# Tuning a minibinder against a CopM family metallochaperone

An arginine stood out on this target's surface. Projecting from a helix, it met the starting binder with both halves of its character, pairing its charged tip with acidic side chains while also lying against a phenylalanine. The target was a CopM family metallochaperone from Microvirga, and the binder was an 89-residue miniprotein. Every structure and binding verdict here came from computation, with no experimental measurement behind it.

Target sequence: MKTSILAVALIALAGPALAQAHSQTPSASPQSQGQMPMGQMMRGGGMMQGHGTQAAPAQAGSQSEATKAYAAAMDKMHAPMAQGIQDANADVAFVKGMIPHHQGAIDMAKVALQYGKDEQTKKWATDVIREQEREIGEMRAWLKAKGAE

Starting binder: MSKKEKMLKELKMMYDYVKKQHEEFKDENLEDFYEDVQDDLKEMYDFVKERDGFTDEQFEYLEVIHDGLKETFANLAEVIKIAKKKKNQ

A model of the two together, with the target as the first chain:
């Protein structure tokens, strides 16, 4: 049985405790999580660098276009992830970082569906899109409940 | 139209679209996605329809969930489009 999409919201809708979650301030937690290196991940995790150190090939068929599309999906996630992990609350930083990470995974799964031919990768990609978008929704509801959006 | 009525209308429109696509376009890899989105939209619709008197803050939580369902709907619609295009090839 799958969990209700209302699970987090049902807790938040139960009573007046919702207003108090809105007033939560970040505590004197450690600063940013430090160096999980936006630089290494955000430089496209090696994918664009594998192509970026060479002249871009002339359009060499669907495989070349798929590589470009994967790289674009990876590039889109790094700035929002770097922003999200700056939260002083480590749980909030995790969630704020994971939302754009999941969005990037969804974008890559769409690329796999567009360019891939294998039935197993299509199944995995479809599952990634379905499951991770639902989790993004849960994470956003959780952030609102914490007053941390 | 009230915010509640607008939300219910949008949920119903998305549900009707997904149900129609599920009936008209069969794809083995999409069955779980069709079912989950229909179930989620129906659950949200029923929850909102059966209740009155949401505070503004309570309704803001519903809006967060509703926005997520719109994103899920957009992703499913895109996946269906991709699947239809490949099947015609």
């Amino acid at each position: 049985m799958k969990t209700s999409i209302l699970a987090v919201a049902l807790i938040a809708l139960a009573g007046p405790a919702l207003a108090q979650a809105h007033s939560q301030t970040p505590s004197a937690s450690p600063q940013s999580q430090g160096q999980m290196p936006m630089g290494q991940m955000m430089r496209g995790g090696g994918m664009m660098q594998g192509h970026g150190t060479q002249a871009a090939p002339a359009q060499a068929g669907s495989q070349s276009e798929a590589t470009k599309a994967y790289a674009a999906a990876m590039d889109k996630m790094h700035a929002p992830m770097a922003q999200g992990i700056q939260d002083a609350n480590a749980d909030v930083a995790f969630v704020k970082g994971m939302i754009p990470h999941h969005q990037g995974a969804i974008d890559m799964a769409k690329v796999a569906l567009q360019y891939g031919k294998d039935e197993q990768t299509k199944k995995w990609a479809t599952d990634v899109i379905r499951e991770q978008e639902r989790e993004i929704g849960e994470m956003r509801a959780w952030l609102k409940a914490k007053g941390a959006e | 139209m009230s915010k509640k009525e607008k939300m219910l209308k949008e949920l119903k429109m998305m549900y009707d679209y997904v149900k129609k696509q599920h009936e008209e376009f069969k794809d083995e890899n999409l069955e779980d996605f069709y079912e989950d989105v229909q179930d989620d939209l129906k659950e949200m619709y029923d929850f909102v329809k059966e209740r009155d008197g949401f505070t503004d803050e309570q309704f803001e939580y519903l809006e967060v969930i509703h926005d997520g369902l719109k994103e899920t709907f957009a992703n499913l619609a895109e996946v269906i489009k991709i699947a239809k295009k490949k099947k015609n090839q």

That arginine was the target's R130, and it faced the binder's helix 2, which also reached the target's N-terminal residues. Binder helix 3 ran from the target's L13 and K144 to its K110 and L113. A script chose the swaps, all in the binder, and each design was built on and compared with the incumbent, the best design up to that point.

## Design 1: E78F/K86R

E78F/K86R was predicted to be tolerated, with essentially no change in affinity. Both swaps lay in helix 3. F78 gave up the glutamate's salt bridge to the target's K110 but still rested against that lysine. R86 kept the hydrogen bonds K86 had made to the backbone of target L113 and G116, lost touch with Q114, and remained near the like-charged K122. The K110 salt bridge therefore seemed dispensable, at least in this pairing. The starting binder remained the incumbent.

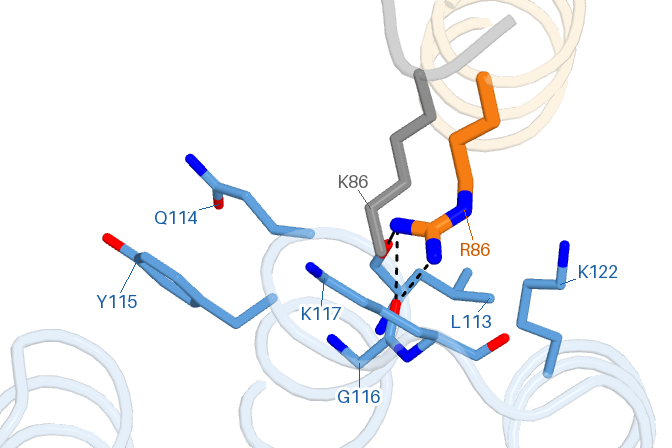
K86R beside target L113, Q114, G116 and K122, with the old side chain in gray, the new one in orange and target residues in blue. Here and below, any dashes link polar atoms that lie close in one sampled model; the text goes by what most predictions agree on, which may be fewer bonds.

## Design 2: F33I/E43N

With F33I/E43N, predicted affinity was far lower. The model could not place this binder reliably, leaving only the old contacts as clues. In helix 2, F33 had covered the target's I129 and R130, while E43 had hydrogen-bonded to target S4 and touched L6. Isoleucine lacks the ring's broad face and asparagine has less reach than glutamate, so either swap could have loosened the helix's hold.

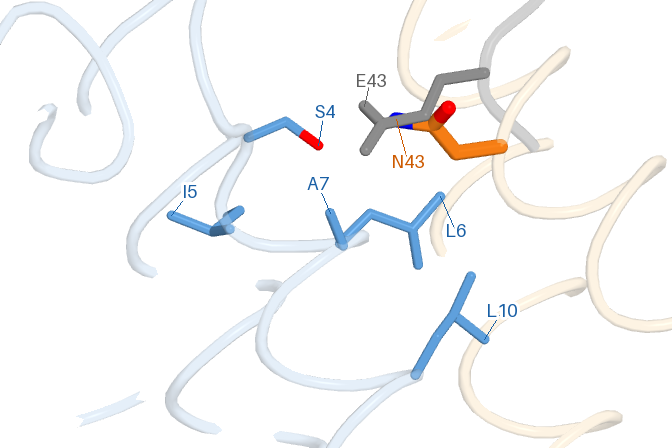
E43N with target S4, I5 and L6.

## Design 3: L30K/E60M

L30K/E60M was predicted to be severely damaging, and no dependable complex emerged. L30 in helix 2 had only grazed the target's T126, whereas E60 in helix 3 had formed a salt bridge with target K144. Methionine cannot supply that charge pairing. A lysine at position 30 might also have disturbed the binder's own fold.

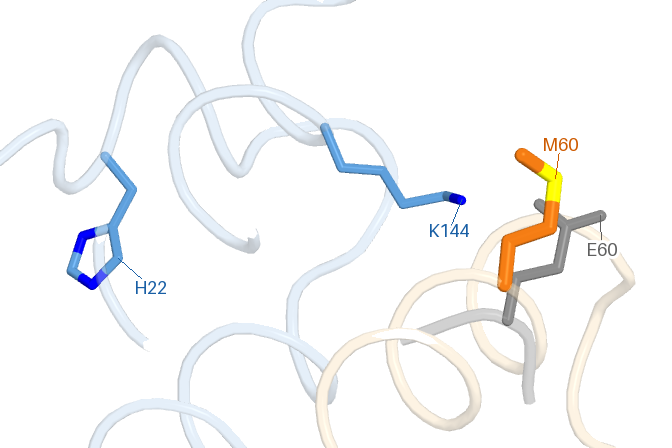
E60M with target H22 and K144.

## Design 4: E43F/V64I

The E43F/V64I binder was predicted to bind more weakly. F43 lost the glutamate's hydrogen bond to target S4 and found no lasting contact to replace it. In helix 3, I64 still met the target's R140 and K144 but no longer reached A141, despite being larger than valine. The binder's D36 also lost its salt bridge to target K2. Adding hydrophobic bulk had not produced a closer fit.

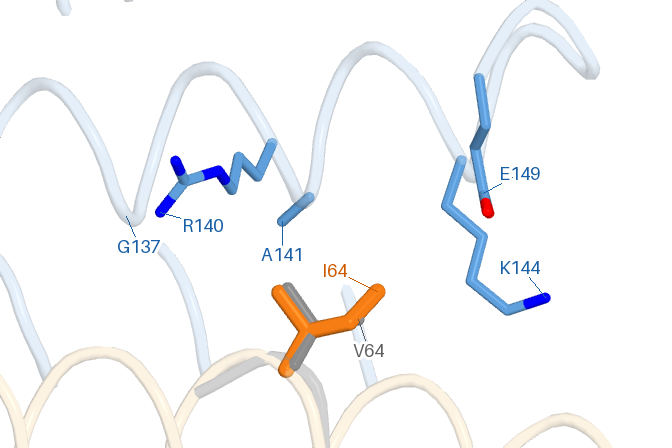
V64I among target R140, A141 and K144.

## Design 5: F33L/E57S/I82M

F33L/E57S/I82M was computed to be highly unfavorable, and its position on the target was uncertain. E57 in helix 3 had made no persistent target contact. The other swaps altered nonpolar contacts, those of F33 with target I129 and R130 and of I82 with target L113. Losing the aromatic ring was a plausible cause, though trading a branched isoleucine for a flexible methionine could also have contributed.

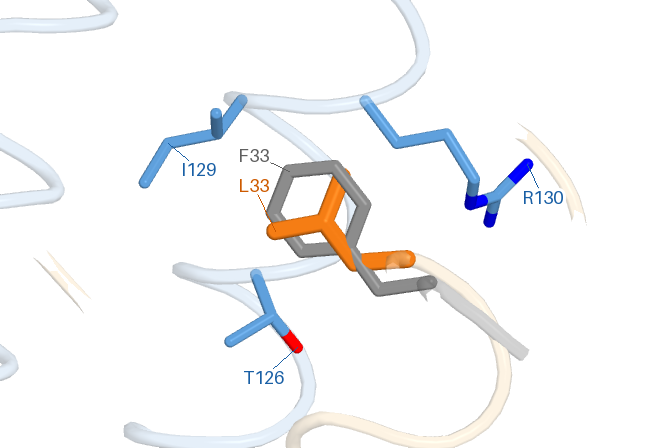
F33L next to target T126, I129 and R130.

## Design 6: E60D/L69I/V79A

E60D/L69I/V79A, all in helix 3, was expected to hurt badly. No trustworthy binding mode was found. Aspartate kept the charge of E60 but offered less reach toward target K144, and L69 had only brushed target I5. V79 had sat against the target's L113 and I129, a hydrophobic patch that alanine would probably leave partly uncovered.

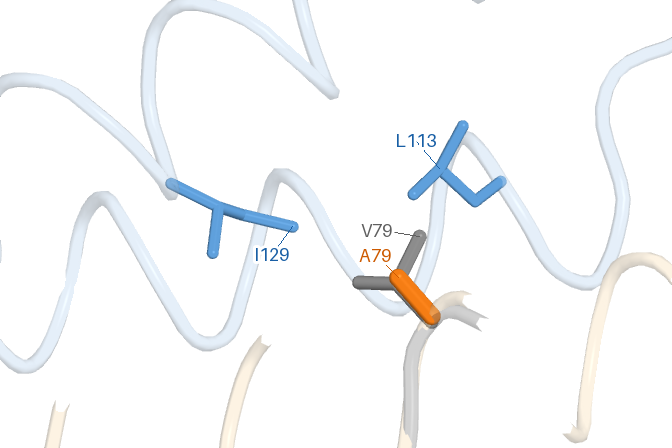
V79A, laid onto the earlier design's pose, with target L113 and I129.

## Design 7: D32W/E60Y/E71D

Predicted affinity for D32W/E60Y/E71D was much lower, and the model settled on no convincing arrangement. D32 in helix 2 had formed salt bridges with target K123 and R130, and E60 with target K144. Bulky, neutral aromatics could preserve none of that charge pairing. Meanwhile, E71D in helix 3 kept a negative charge at a position close to the target's acidic E133.

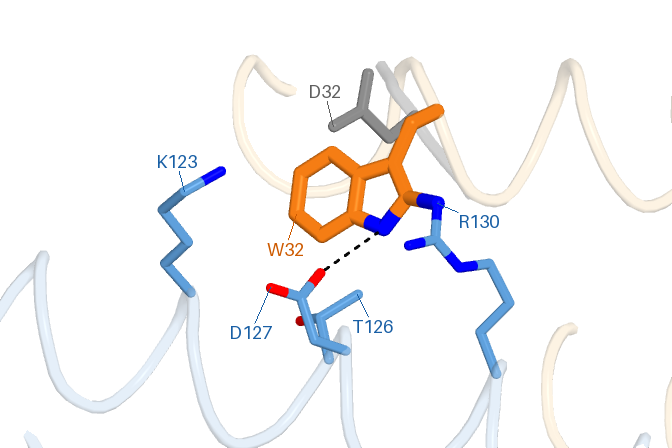
D32W near target K123, D127 and R130.

## Design 8: E78K/K86L

E78K/K86L was predicted to bind far more weakly, with no reliable complex to inspect. Design 1 had tolerated a neutral residue at position 78, but lysine would put a positive charge beside the target's K110. Leucine at 86, unlike lysine or arginine, has no side-chain donor for the backbone around target L113. Repulsion, lost hydrogen bonds or both could have been responsible.

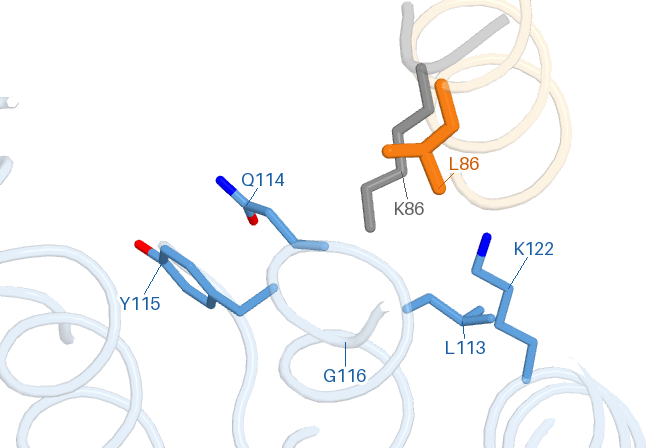
K86L beside target L113, Q114, G116 and K122.

## Design 9: L30F/F47N

L30F/F47N was computed to be unfavorable. In helix 2, F30 made fuller contact with target T126 than leucine had. However, F47 had nestled against the target's L6, L10 and L13, and the small, polar N47 held none of them. The binder's E43 also lost its hydrogen bond to target S4. Uncovering the leucines probably outweighed the new contact, and the starting binder stayed the incumbent.

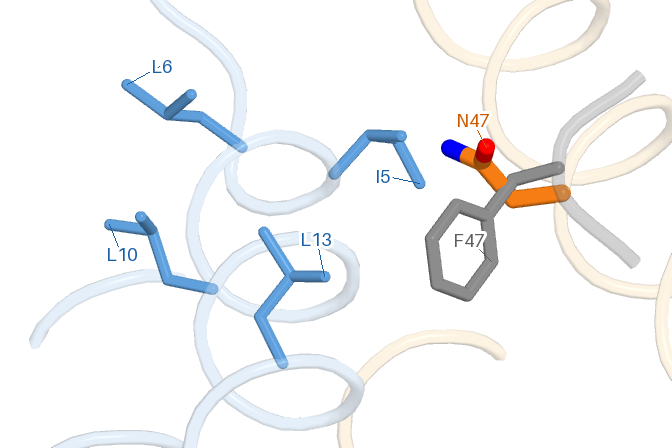
F47N facing target L6, L10 and L13.

## Design 10: R51N/E71N

R51N/E71N was predicted to be advantageous. Position 51, in a binder loop, had no lasting target contact before or after. At 71, a glutamate uncomfortably close to the target's E133 became a neutral asparagine that rested against it. Relief of charge repulsion was the likeliest explanation, although neither swap was tested alone. Both were carried forward in the new incumbent.

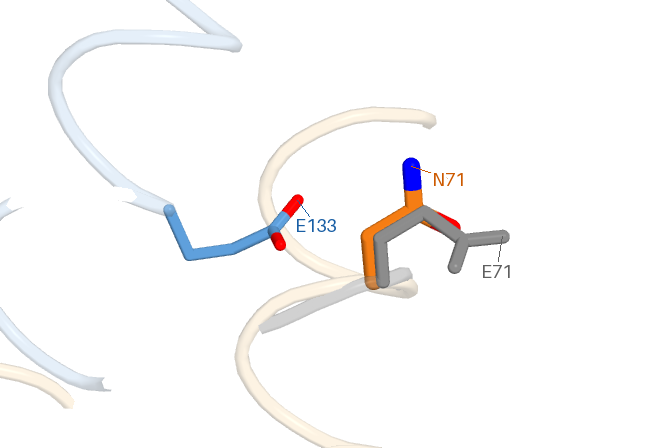
E71N next to target E133.

## Design 11: N29L/E43M

N29L/E43M was expected to hurt. In helix 2, L29 still touched target K123 but could not keep the asparagine's hydrogen bond to E119. M43 lay against the target's L6 and A7, giving up the glutamate's hydrogen bonds to S4 and the backbone of I5. The binder's D40 picked up a bond to S4, but exchanging polar contacts for greasy ones still appeared to be a poor trade.

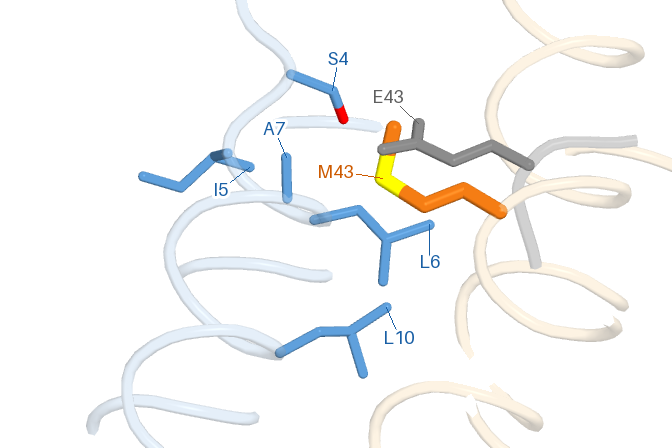
E43M with target S4, I5, L6 and A7.

## Design 12: F33M/E60Q/L69M

For F33M/E60Q/L69M, predicted affinity was sharply lower. M33 still touched the target's I129 and R130, Q60 replaced the salt bridge to target K144 with a hydrogen bond, and M69 slipped away from target I5. These modest shifts did not fully explain so large a drop. A flexible methionine may have been a poor stand-in for the ring, and a neutral amide for the acid.

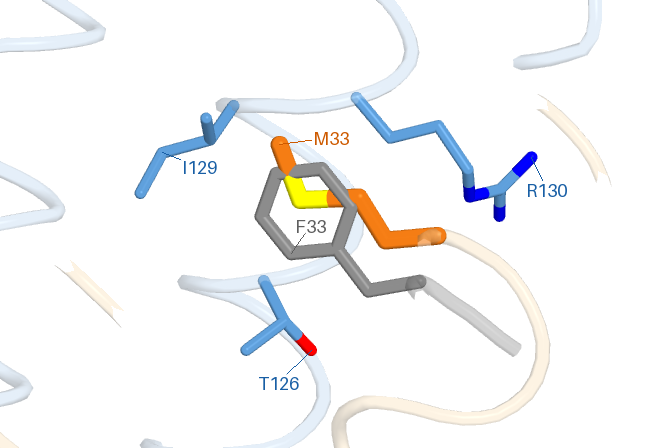
F33M against target I129 and R130.

## Design 13: E43S/I65F

E43S/I65F was predicted to be damaging. Serine, though polar, was apparently too short to keep the glutamate's bonds to target S4 and I5. In helix 3, F65 retained the target's A9, left I5, and reached V8 and A141 instead. The ring found new neighbors, but the pair did not displace the incumbent.

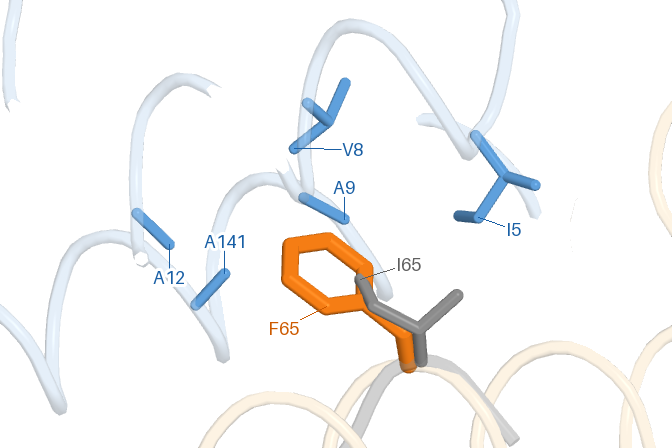
I65F among target I5, V8, A9 and A141.

## Design 14: D32E/V37A/N75S

The D32E/V37A/N75S binder was predicted to bind more tightly. E32 preserved the salt bridge to target R130 and stayed near the like-charged D127, while position 37 in helix 2 remained out of steady contact. In helix 3, S75 kept the asparagine's hydrogen bonds to target K110 and E133, but leaned on E133 rather than I129. The binder's F47 gained target L18, and its N71 lost contact with E133. No clear cause emerged from these changes. All three swaps joined the incumbent.

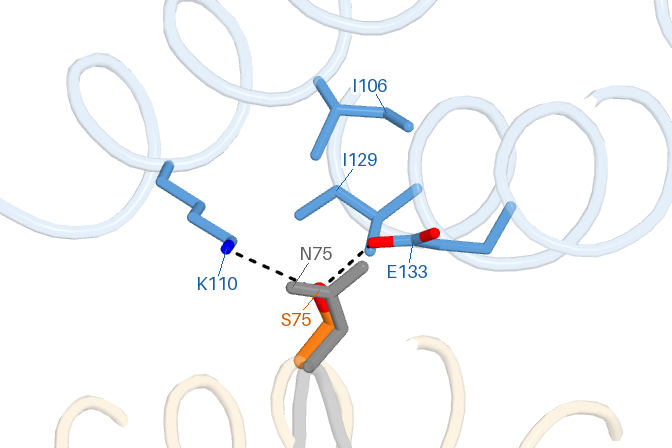
N75S with target K110, I129 and E133.

## Design 15: M44L/K86Q

M44L/K86Q was computed to be favorable. Leucine at 44 in helix 2, like methionine, only skimmed target L6. Q86 kept the hydrogen bond to the backbone of target L113, gave up those to Q114 and G116, and formed one with K122. A neutral amide can accept a hydrogen bond from lysine where another positive side chain would be repelled. That may have explained the gain, although M44L could have contributed. The pair was kept.

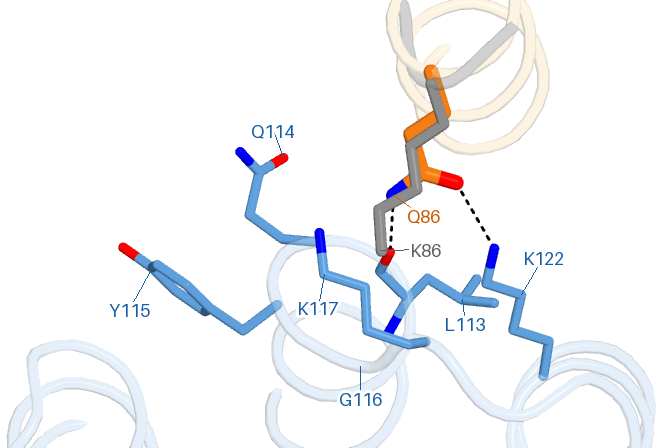
K86Q beside target L113, Q114, G116 and K122.

## Design 16: T72Y/V79Y

T72Y/V79Y was expected to hurt substantially. In helix 3, T72 had hardly reached the target's E133 and R134, whereas Y72 lay against R130 and E133. Y79 kept target L113, lost I129, and hydrogen-bonded to T126. The added contacts brought no predicted benefit, perhaps because the large rings crowded a spot that suited compact side chains. The incumbent stood.

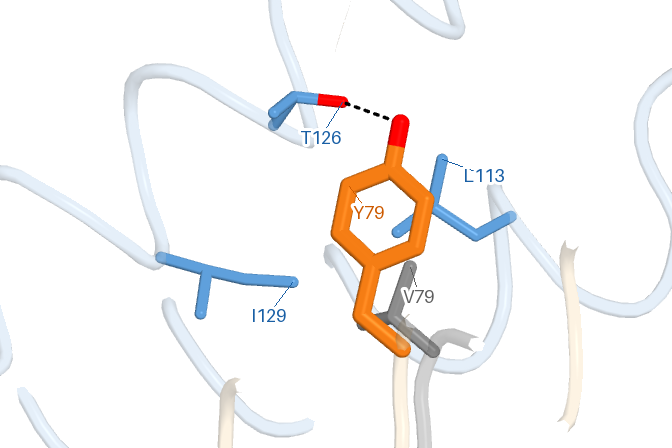
V79Y with target L113, T126 and I129.

## The final design

Design 15 was the best overall, carrying D32E/V37A/M44L/R51N/E71N/N75S/K86Q. Its predicted affinity was far higher than the starting binder's, and its interface was modelled with confidence.

Final binder: MSKKEKMLKELKMMYDYVKKQHEEFKDENLEEFYEDAQDDLKELYDFVKENDGFTDEQFEYLEVIHDGLKNTFASLAEVIKIAKKQKNQ

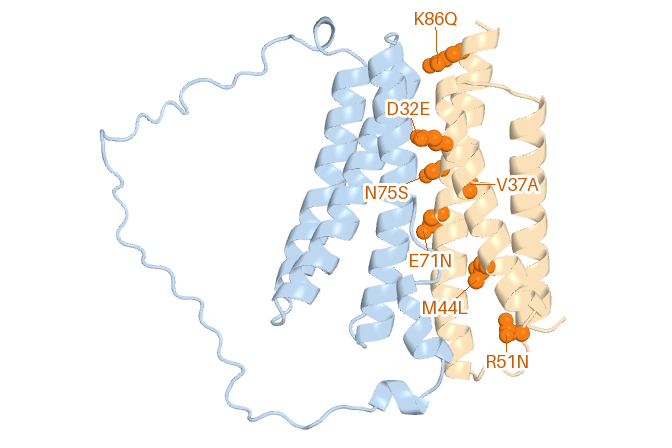
The whole final complex, with the target in pale blue, the binder in pale orange and side chains that differ from the start as orange spheres.

## What this target wants

Because swaps always came in groups, preferences at single positions remained inferences. The predictions favored acidic binder residues opposite the target's basic ones: E32 and D36 at R130, D36, D39 and D40 at K2, D40 at R134, and E60 at K144. They also favored the binder's E43, with the reach to hydrogen-bond to target S4 and I5. Every design that replaced E43 or E60 had lower predicted affinity, whereas E78 seemed more forgiving.

For nonpolar contacts, the predictions favored the binder's F33 over target I129 and R130, F47 by target L6, and a compact V79 against target L113 and I129. The binder's Y61, V64, I65 and I82 completed that surface. Neutral, polar side chains were favored at binder positions 71 and 75, near target E133, and at 86, near target K122.

The computed results argued against losing the rings at binder positions 33 and 47, placing like charges opposite target E133 or K110, and replacing hydrogen-bonding side chains with greasy ones. They also discouraged either shrinking V79 to alanine or enlarging it to tyrosine.